Shaping a nanobody against an ABC transporter ATP-binding protein

The target is the ATP-binding protein of an ABC transporter from Eubacteriales. The site spans helices and neighbouring loops, where hydrophobic side chains lie among lysines and acidic residues.

Target sequence: MIELEKIEKIYNAGKATETHALKDINLRIEEGDMVAITGPSGSGKSTLLHIIAGIDSPSSGEYRFCGKLVSDMSDKERCRIRNQKIGMIMQDFGLLGNDTVLRNVCLPEVIGGRYNRKFENKAKEILSAVGLSGLEQKKTNQLSGGQRQRVAIARALAMDAKIIIADEPTGALDSENTDSLMDLLLELNRQGITIIIVSHDPKVAMRCPIRYRIEDGRIE

Starting nanobody: QVQLVESGGGSVQAGGSLRLSCAASGNTRSIRAMGWFRQGPGKEREGVASIWTIFGNTYYTDSVKGRFTISQDNAKNTIYLQMNSLKPEDTAMYFCAGSSSFPYDPLDEDEYDYWGRGTQVTVSS

Predicted complex (target, then binder):
């Protein structure tokens, strides 16, 4: 599914602020994998995740998504990866706090011009399945952190995302809500969804069967 | 690619029961929904029952509610249709279908990507 070969990432090349964020990254993630990426702050974890998500481009090396070289893709193909194939779950939730739960889940289809009443019903069924039944009309700023992460997951599922990528998804959660969210992610993985988690927390990482550690821009 | 193989069809008297099975093989991790469709003599194919394989949500056409039950065994990548209180109107070729997406309309055949060859169910008066 995801293949990185000799990936390098350099910020501010040739300037005094130059940073070599990723160095010779070689990584393979298959369909149905449950992967944790760990390492200290500044190690390159988020940089790597952003390249996989299609938010950022490598400076050199090859990235293949489902067998196709990402550098050969059109702008539309890359946009579909970012916005439809990969669901992003972020520590700050990435939600519109003044909009309802239902509106947040449906937003990608609204922007894409594909929204209709049938999609709203699909979204409601997914919200029920992630434990948010009855909350569809609440504004997301009225929800707990754990509930907001579940809205972000529902949004990804409603778009039929193949991969859920989570950047410190439990960073703002207490222990009980952390366990609950990880249980949901593991269940989704058991049912065939590919999950990639960036985390500092060893207890979160240990729940993932596949673990990579990044230090100083290199996979150990 | 996904392949679907139905079994369990046959003939039964009105009021009887049958259980259909549909086994999926190939890239089964891509499946989000599976379902049963039927085509009676001289009729268009219609949705009967479907299930979201991840969450287990089930959907039924009105004429079979209370009589038919769809279920799944994820360890075997198999769905079942338990058909009770069968009527002559249930006589049809029954097709298994699968989708790589959560269907917007789970009984709409256009939402399904993969199809089996079908199994005949005949209900006598």
């Amino acid at each position: 599914m995801i293949e990185l070969e000799k990936i390098e990432k350099i910020y501010n090349a040739g300037k005094a602020t130059e940073t070599h964020a990723l160095k010779d990254i070689n990584l393979r993630i298959e369909e149905g994998d449950m992967v944790a990426i760990t390492g200290p702050s500044g190690s390159g974890k988020s940089t790597l995740l952003h390249i996989i998500a299609g938010i950022d481009s490598p400076s050199s090396g090859e990235y293949r998504f489902c067998g196709k070289l990402v550098s050969d893709m059109s702008d539309k193909e890359r946009c579909r990866i970012r916005n439809q194939k990969i669901g992003m779950i972020m520590q700050d939730f990435g939600l519109l706090g003044n909009d309802t739960v239902l509106r947040n889940v449906c937003l990608p289809e609204v922007i894409g011009g594909r929204y209709n009443r049938k999609f709203e019903n699909k979204a409601k069924e997914i919200l029920s399945a992630v434990g948010l039944s009855g909350l569809e009309q609440k504004k997301t700023n009225q929800l707990s952190g754990g509930q907001r992460q579940r809205v972000a997951i529902a949004r990804a599922l409603a778009m039929d995302a193949k991969i859920i990528i989570a950047d410190e998804p439990t960073g703002a959660l207490d222990s009980e809500n952390t366990d609950s969210l990880m249980d949901l992610l593991l269940e989704l993985n058991r049912q065939g969804i590919t999950i990639i988690i960036v985390s500092h927390d060893p207890k979160v990482a240990m729940r993932c069967p596949i673990r990579y550690r990044i230090e100083d821009g290199r996979i150990e | 690619q996904v392949q679907l193989v139905e079994s369990g069809g046959g003939s039964v008297q009105a009021g009887g029961s049958l259980r259909l099975s549909c086994a999926a093989s190939g890239n089964t991790r891509s499946i989000r929904a599976m379902g049963w469709f039927r085509q009676g003599p001289g009729k268009e194919r219609e949705g009967v029952a479907s299930i979201w394989t991840i969450f287990g949500n089930t959907y039924y056409t009105d004429s079979v509610k209370g009589r038919f039950t769809i279920s799944q065994d994820n360890a075997k990548n198999t769905i079942y249709l338990q058909m009770n209180s069968l009527k002559p109107e249930d006589t049809a070729m029954y097709f298994c279908a699968g989708s790589s997406s959560f269907p917007y309309d789970p009984l709409d055949e256009d939402e399904y990507d993969y199809w089996g060859r079908g199994t005949q169910v005949t209900v006598s008066s």

All structures and outcomes here are inferred from computer predictions rather than measured. Residues are numbered sequentially along each chain, not by an antibody scheme. Every swap is in the binder, whose binding loops are CDR1, CDR2 and CDR3. Each variant is built on and compared with the baseline, the best design so far.

Is a variant with W52M and Y104D predicted to be a stronger binder, a weaker one, or no different? W52 in CDR2 rests against target K122, E125 and I126, and Y104 in CDR3 against target K118, F119 and K122.

Much weaker. The variant cannot be placed reliably on the target. Losing both aromatic rings probably removes important packing, though either swap could be responsible.

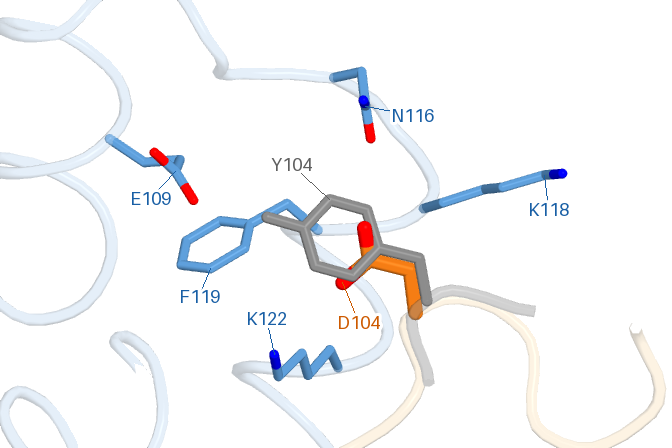
Y104D near target K118, F119 and K122, with the old side chain gray, the new one orange and target residues blue. Each close-up shows one of several predicted models, with close polar atoms joined by dashes; a bond that most other predictions lack is treated as absent in the text.

How do F102I and Y104T affect predicted recognition of the target? In CDR3, F102 lies against target K122 and hydrogen-bonds through the backbone to K122 and D160, while Y104 covers target K118, F119 and K122.

Predicted recognition improves greatly, and this becomes the baseline. I102 keeps the contacts of F102, and T104 holds target K118 and F119 but gives up K122. Binder R29 also gains a hydrogen bond to the backbone of target N189. The smaller, branched side chains may let the loop settle better, but their contributions cannot be separated.

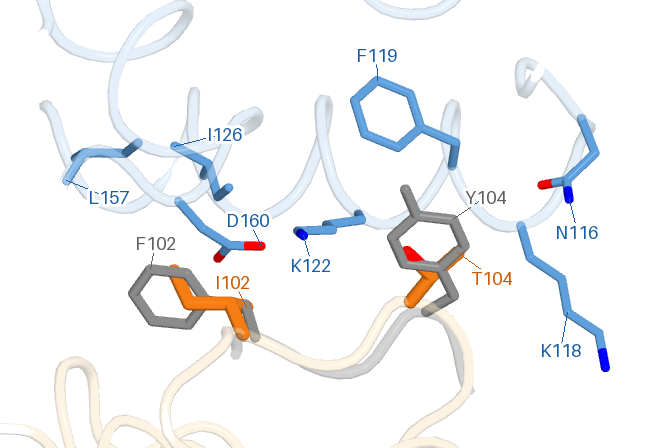
F102I and Y104T beside target K118, F119, K122 and D160.

Is the expected effect of S30T and I54N on affinity positive, negative or null? S30 in CDR1 grazes target E31, and I54 in CDR2 nestles against target Q191 and I193.

Strongly negative in the prediction, with no dependable binding arrangement. The likelier cause is the polar asparagine replacing a hydrophobic contact, although S30T may contribute.

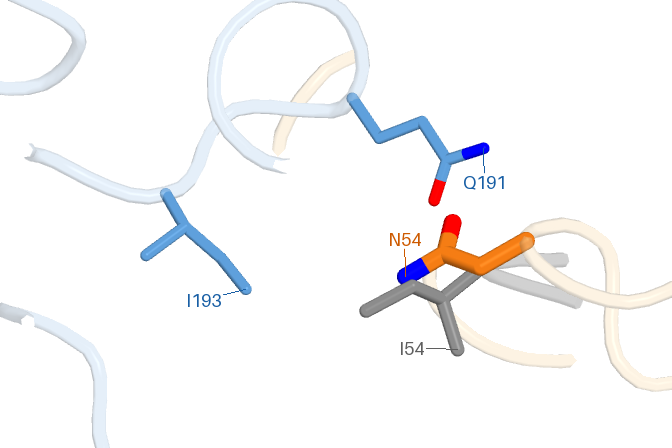
I54N beside target Q191 and I193.

Where does a variant with F55W and T104W stand against the baseline in predicted binding? F55 in CDR2 sits on a hydrophobic patch of target A129, L157 and L188, and T104 meets target K118 and F119.

Far behind. No convincing complex emerges. Tryptophan may be too bulky for the patch, for the surface under CDR3, or for both.

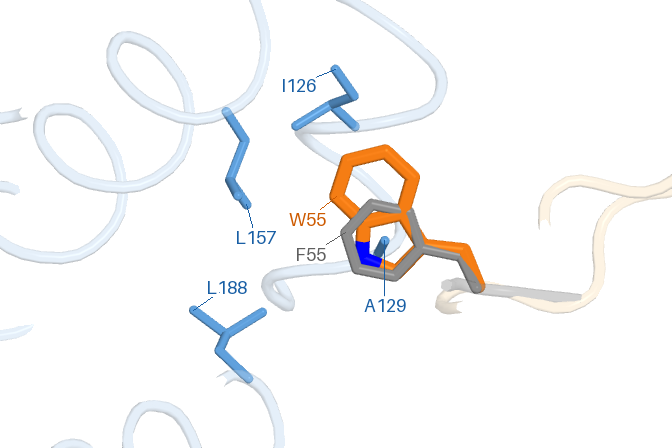
F55W, laid onto the earlier design's pose, with target I126, A129, L157 and L188.

True or false: N27Q with F55A strengthens predicted binding? N27 in CDR1 hydrogen-bonds to target E31, and F55 covers target A129, L157 and L188.

False; predicted binding gets much weaker, and the binder's position becomes uncertain. Alanine probably leaves the hydrophobic patch uncovered. Together with the tryptophan variant, this suggests that phenylalanine is about the size the patch accepts, though neither swap is tested alone.

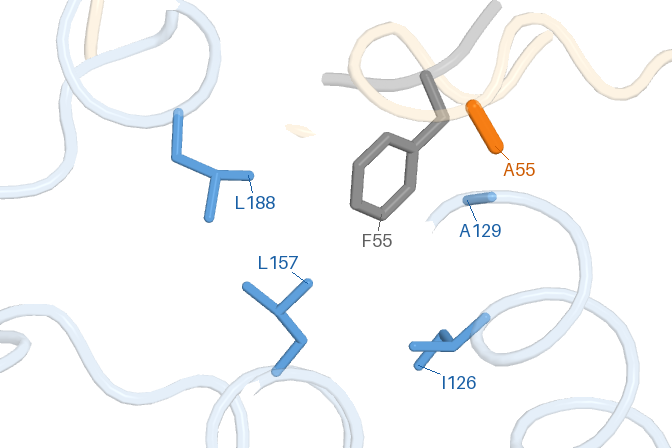
F55A facing target I126, A129, L157 and L188.

Do R29S and N57M make for a stronger predicted binder, a weaker one, or no change? R29 in CDR1 hydrogen-bonds to the backbone of target G32 and N189 and leans on G192. N57 in CDR2 hydrogen-bonds to target E125.

A weaker predicted binder. S29 only brushes target E31, Q191 and G192, and M57 hardly meets target E125 and A129. The lost hydrogen bonds are a plausible cause, since serine lacks arginine's reach and methionine's side chain has no donor.

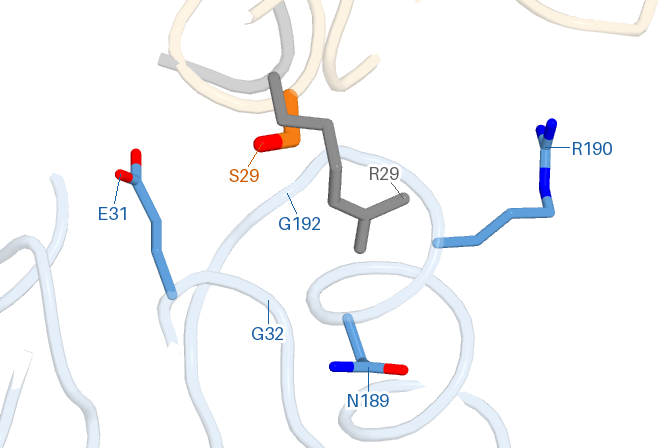
R29S among target E31, G32, N189 and G192.

What do S101L and I102R do to modelled recognition? In CDR3, S101 lightly touches target D160 and K162, while I102 rests on target K122 and makes backbone hydrogen bonds to K122 and D160.

Modelled recognition suffers badly, leaving no trustworthy placement. Arginine may be repelled by target K122, and leucine may be a poor neighbour for the charged D160 and K162.

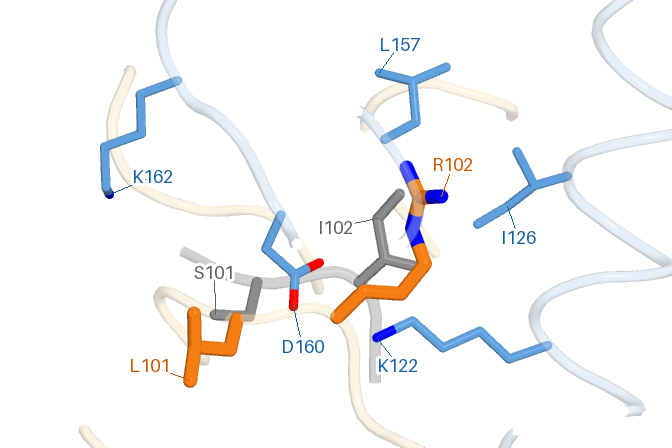
S101L and I102R near target K122, I126, D160 and K162.

Is the computed effect of T53G and I54L on affinity positive, negative or null? In CDR2, T53 just reaches target Q191, and I54 lies against target Q191 and I193.

Negative, as computed. G53 makes a backbone hydrogen bond to target Q191, and L54 keeps Q191 while trading I193 for L157 and L188. These contacts do not explain the decline; glycine may make the loop too flexible.

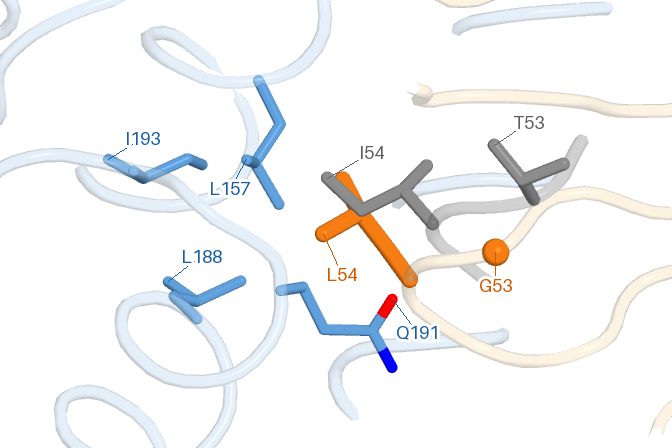
T53G and I54L with target L157, L188, Q191 and I193.

Where do N27R and R32E leave predicted binding relative to the baseline? In CDR1, N27 hydrogen-bonds to target E31, and R32 sits near target K162, which is also positive.

Far behind, with no well-defined complex. Charge alone would favor both swaps, so simple pairing does not account for this. The original side chains may support the loop's shape or fit.

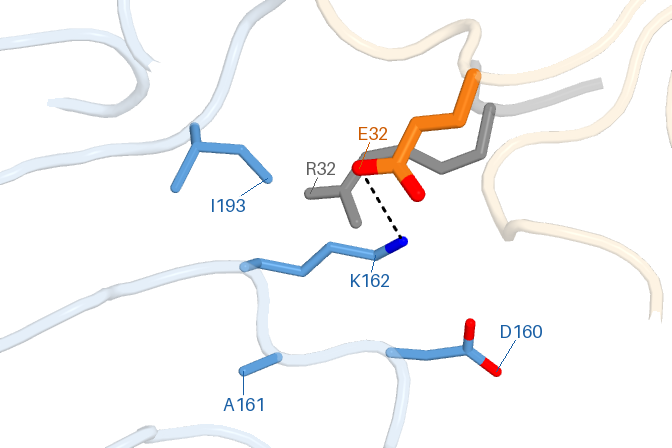
R32E near target D160, A161, K162 and I193.

True or false: S101D with L107F strengthens predicted binding? In CDR3, S101 skims target D160 and K162, and L107 makes no consistent contact with the target.

True, predicted binding improves, and both swaps join the baseline. D101 forms a salt bridge with target K162 and presses against D160 despite their shared negative charge. F107 still has no lasting contact. The salt bridge is the likelier explanation, though an indirect effect of F107 remains possible.

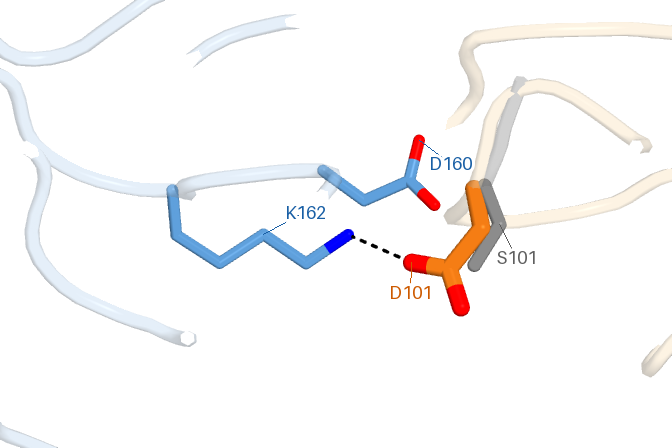
S101D beside target D160 and K162.

Is a variant with R29L and Y59K expected to bind more strongly, more weakly, or the same? In this baseline R29 only grazes target G32 and G192, and Y59 in CDR2 brushes target E125.

More weakly, by prediction. L29 makes faint contact with target E31 and G192, while K59 gains a salt bridge to target E125. The contacts offer no clear reason, but a new salt bridge evidently does not guarantee a gain.

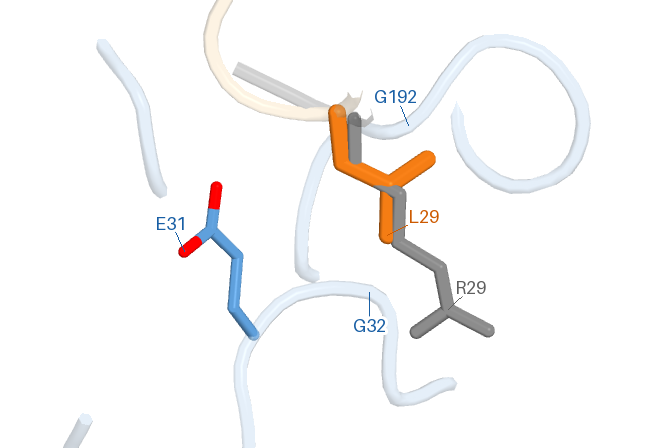
R29L near target E31, G32 and G192.

How does predicted recognition respond to R32V and D101N? R32 now hydrogen-bonds to the backbone of target A161, close to K162. D101 lies against target D160 and forms its salt bridge with K162.

Predicted recognition suffers greatly. V32 has no regular contact with the target, and N101 stays against target D160 without the bridge to K162. Losing the hydrogen bond, the salt bridge or both probably outweighs any relief from like-charge repulsion.

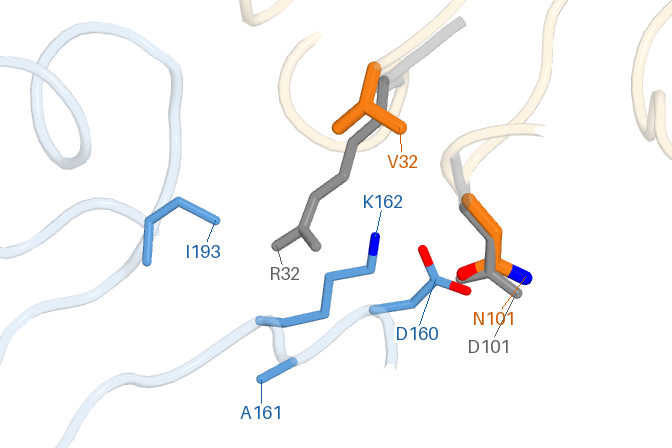
R32V and D101N with target D160, A161, K162 and I193.

Is the modelled effect of D101L and P103E on affinity positive, negative or null? In CDR3, D101 pairs with target K162 and rests on D160, while P103 lightly meets target K122.

Strongly negative in the model, which finds no reliable way to seat the binder. Leucine cannot form the salt bridge, and removing proline may loosen the loop.

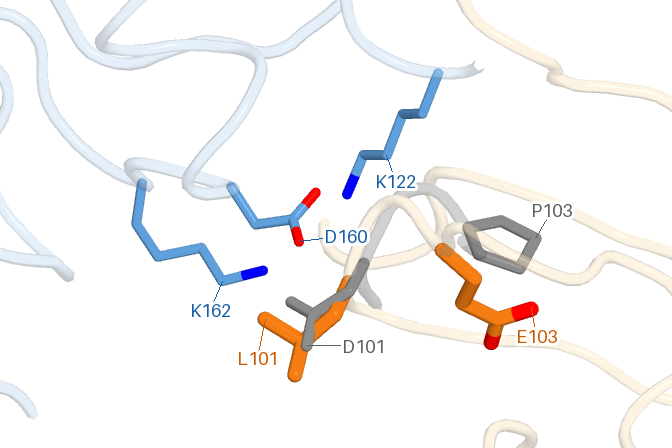
D101L and P103E, laid onto the earlier design's pose, with target K122, D160 and K162.

Where does a variant with S100T and P106N stand against the baseline in predicted binding? In CDR3, S100 makes a backbone hydrogen bond to target K162, and P106 has no persistent target contact.

Ahead, and both swaps are kept. T100 retains the hydrogen bond, N106 likewise finds no steady partner, and binder R29 now settles against target G192. The swapped positions show no new contact to explain the gain, so a subtle change in loop shape may be at work.

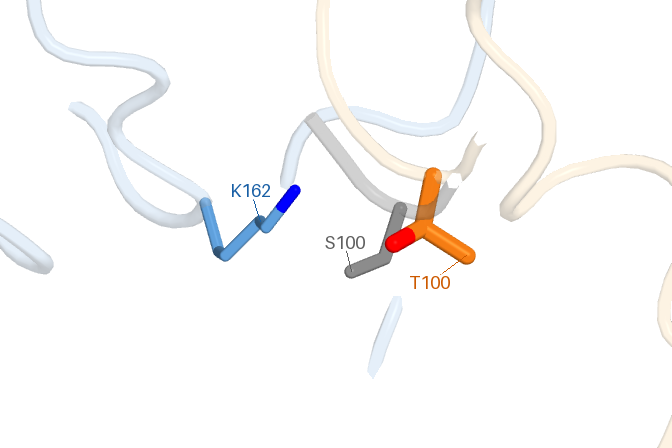
S100T beside target K162.

This variant is the best overall and is predicted to bind far better than the starting nanobody. It carries S100T, S101D, F102I, Y104T, P106N and L107F, all in CDR3.

Final design: QVQLVESGGGSVQAGGSLRLSCAASGNTRSIRAMGWFRQGPGKEREGVASIWTIFGNTYYTDSVKGRFTISQDNAKNTIYLQMNSLKPEDTAMYFCAGSTDIPTDNFDEDEYDYWGRGTQVTVSS

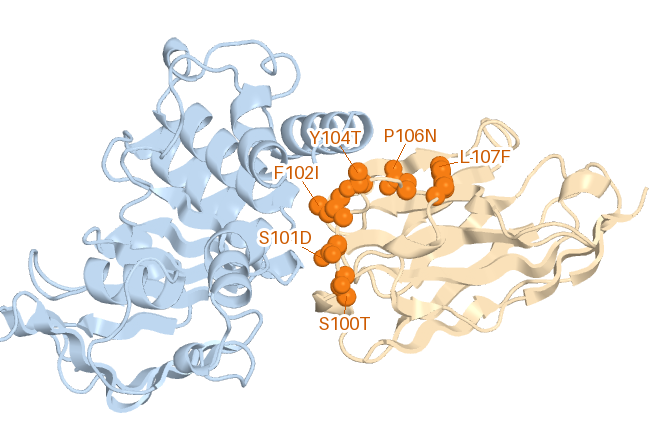
The whole final complex, with the target pale blue, the binder pale orange and side chains that differ from the start as orange spheres.

What does this target want from a binder?

In CDR2, the predictions favor aromatic and hydrophobic packing: W52 on target K122, E125 and I126, F55 on target A129, L157 and L188, and I54 on target Q191. Beside them, N57 supplies a hydrogen bond to target E125. In CDR1, they favor long hydrogen-bond donors, with R29 and R32 reaching the target backbone at N189 and A161.

In CDR3, they favor compact, branched side chains and well-placed acids. T100 makes a backbone hydrogen bond to target K162, I102 does so to target K122 and D160, and T104 covers target K118 and F119. D101 and D105 form salt bridges with target K162 and K118, though D105 is never varied.

The predictions argue against resizing F55, making I54 polar, replacing R29 or R32, putting leucine at 101 or arginine at 102, and choosing swaps by charge pairing alone. Because every variant changes two positions, each of these preferences is an inference from paired swaps.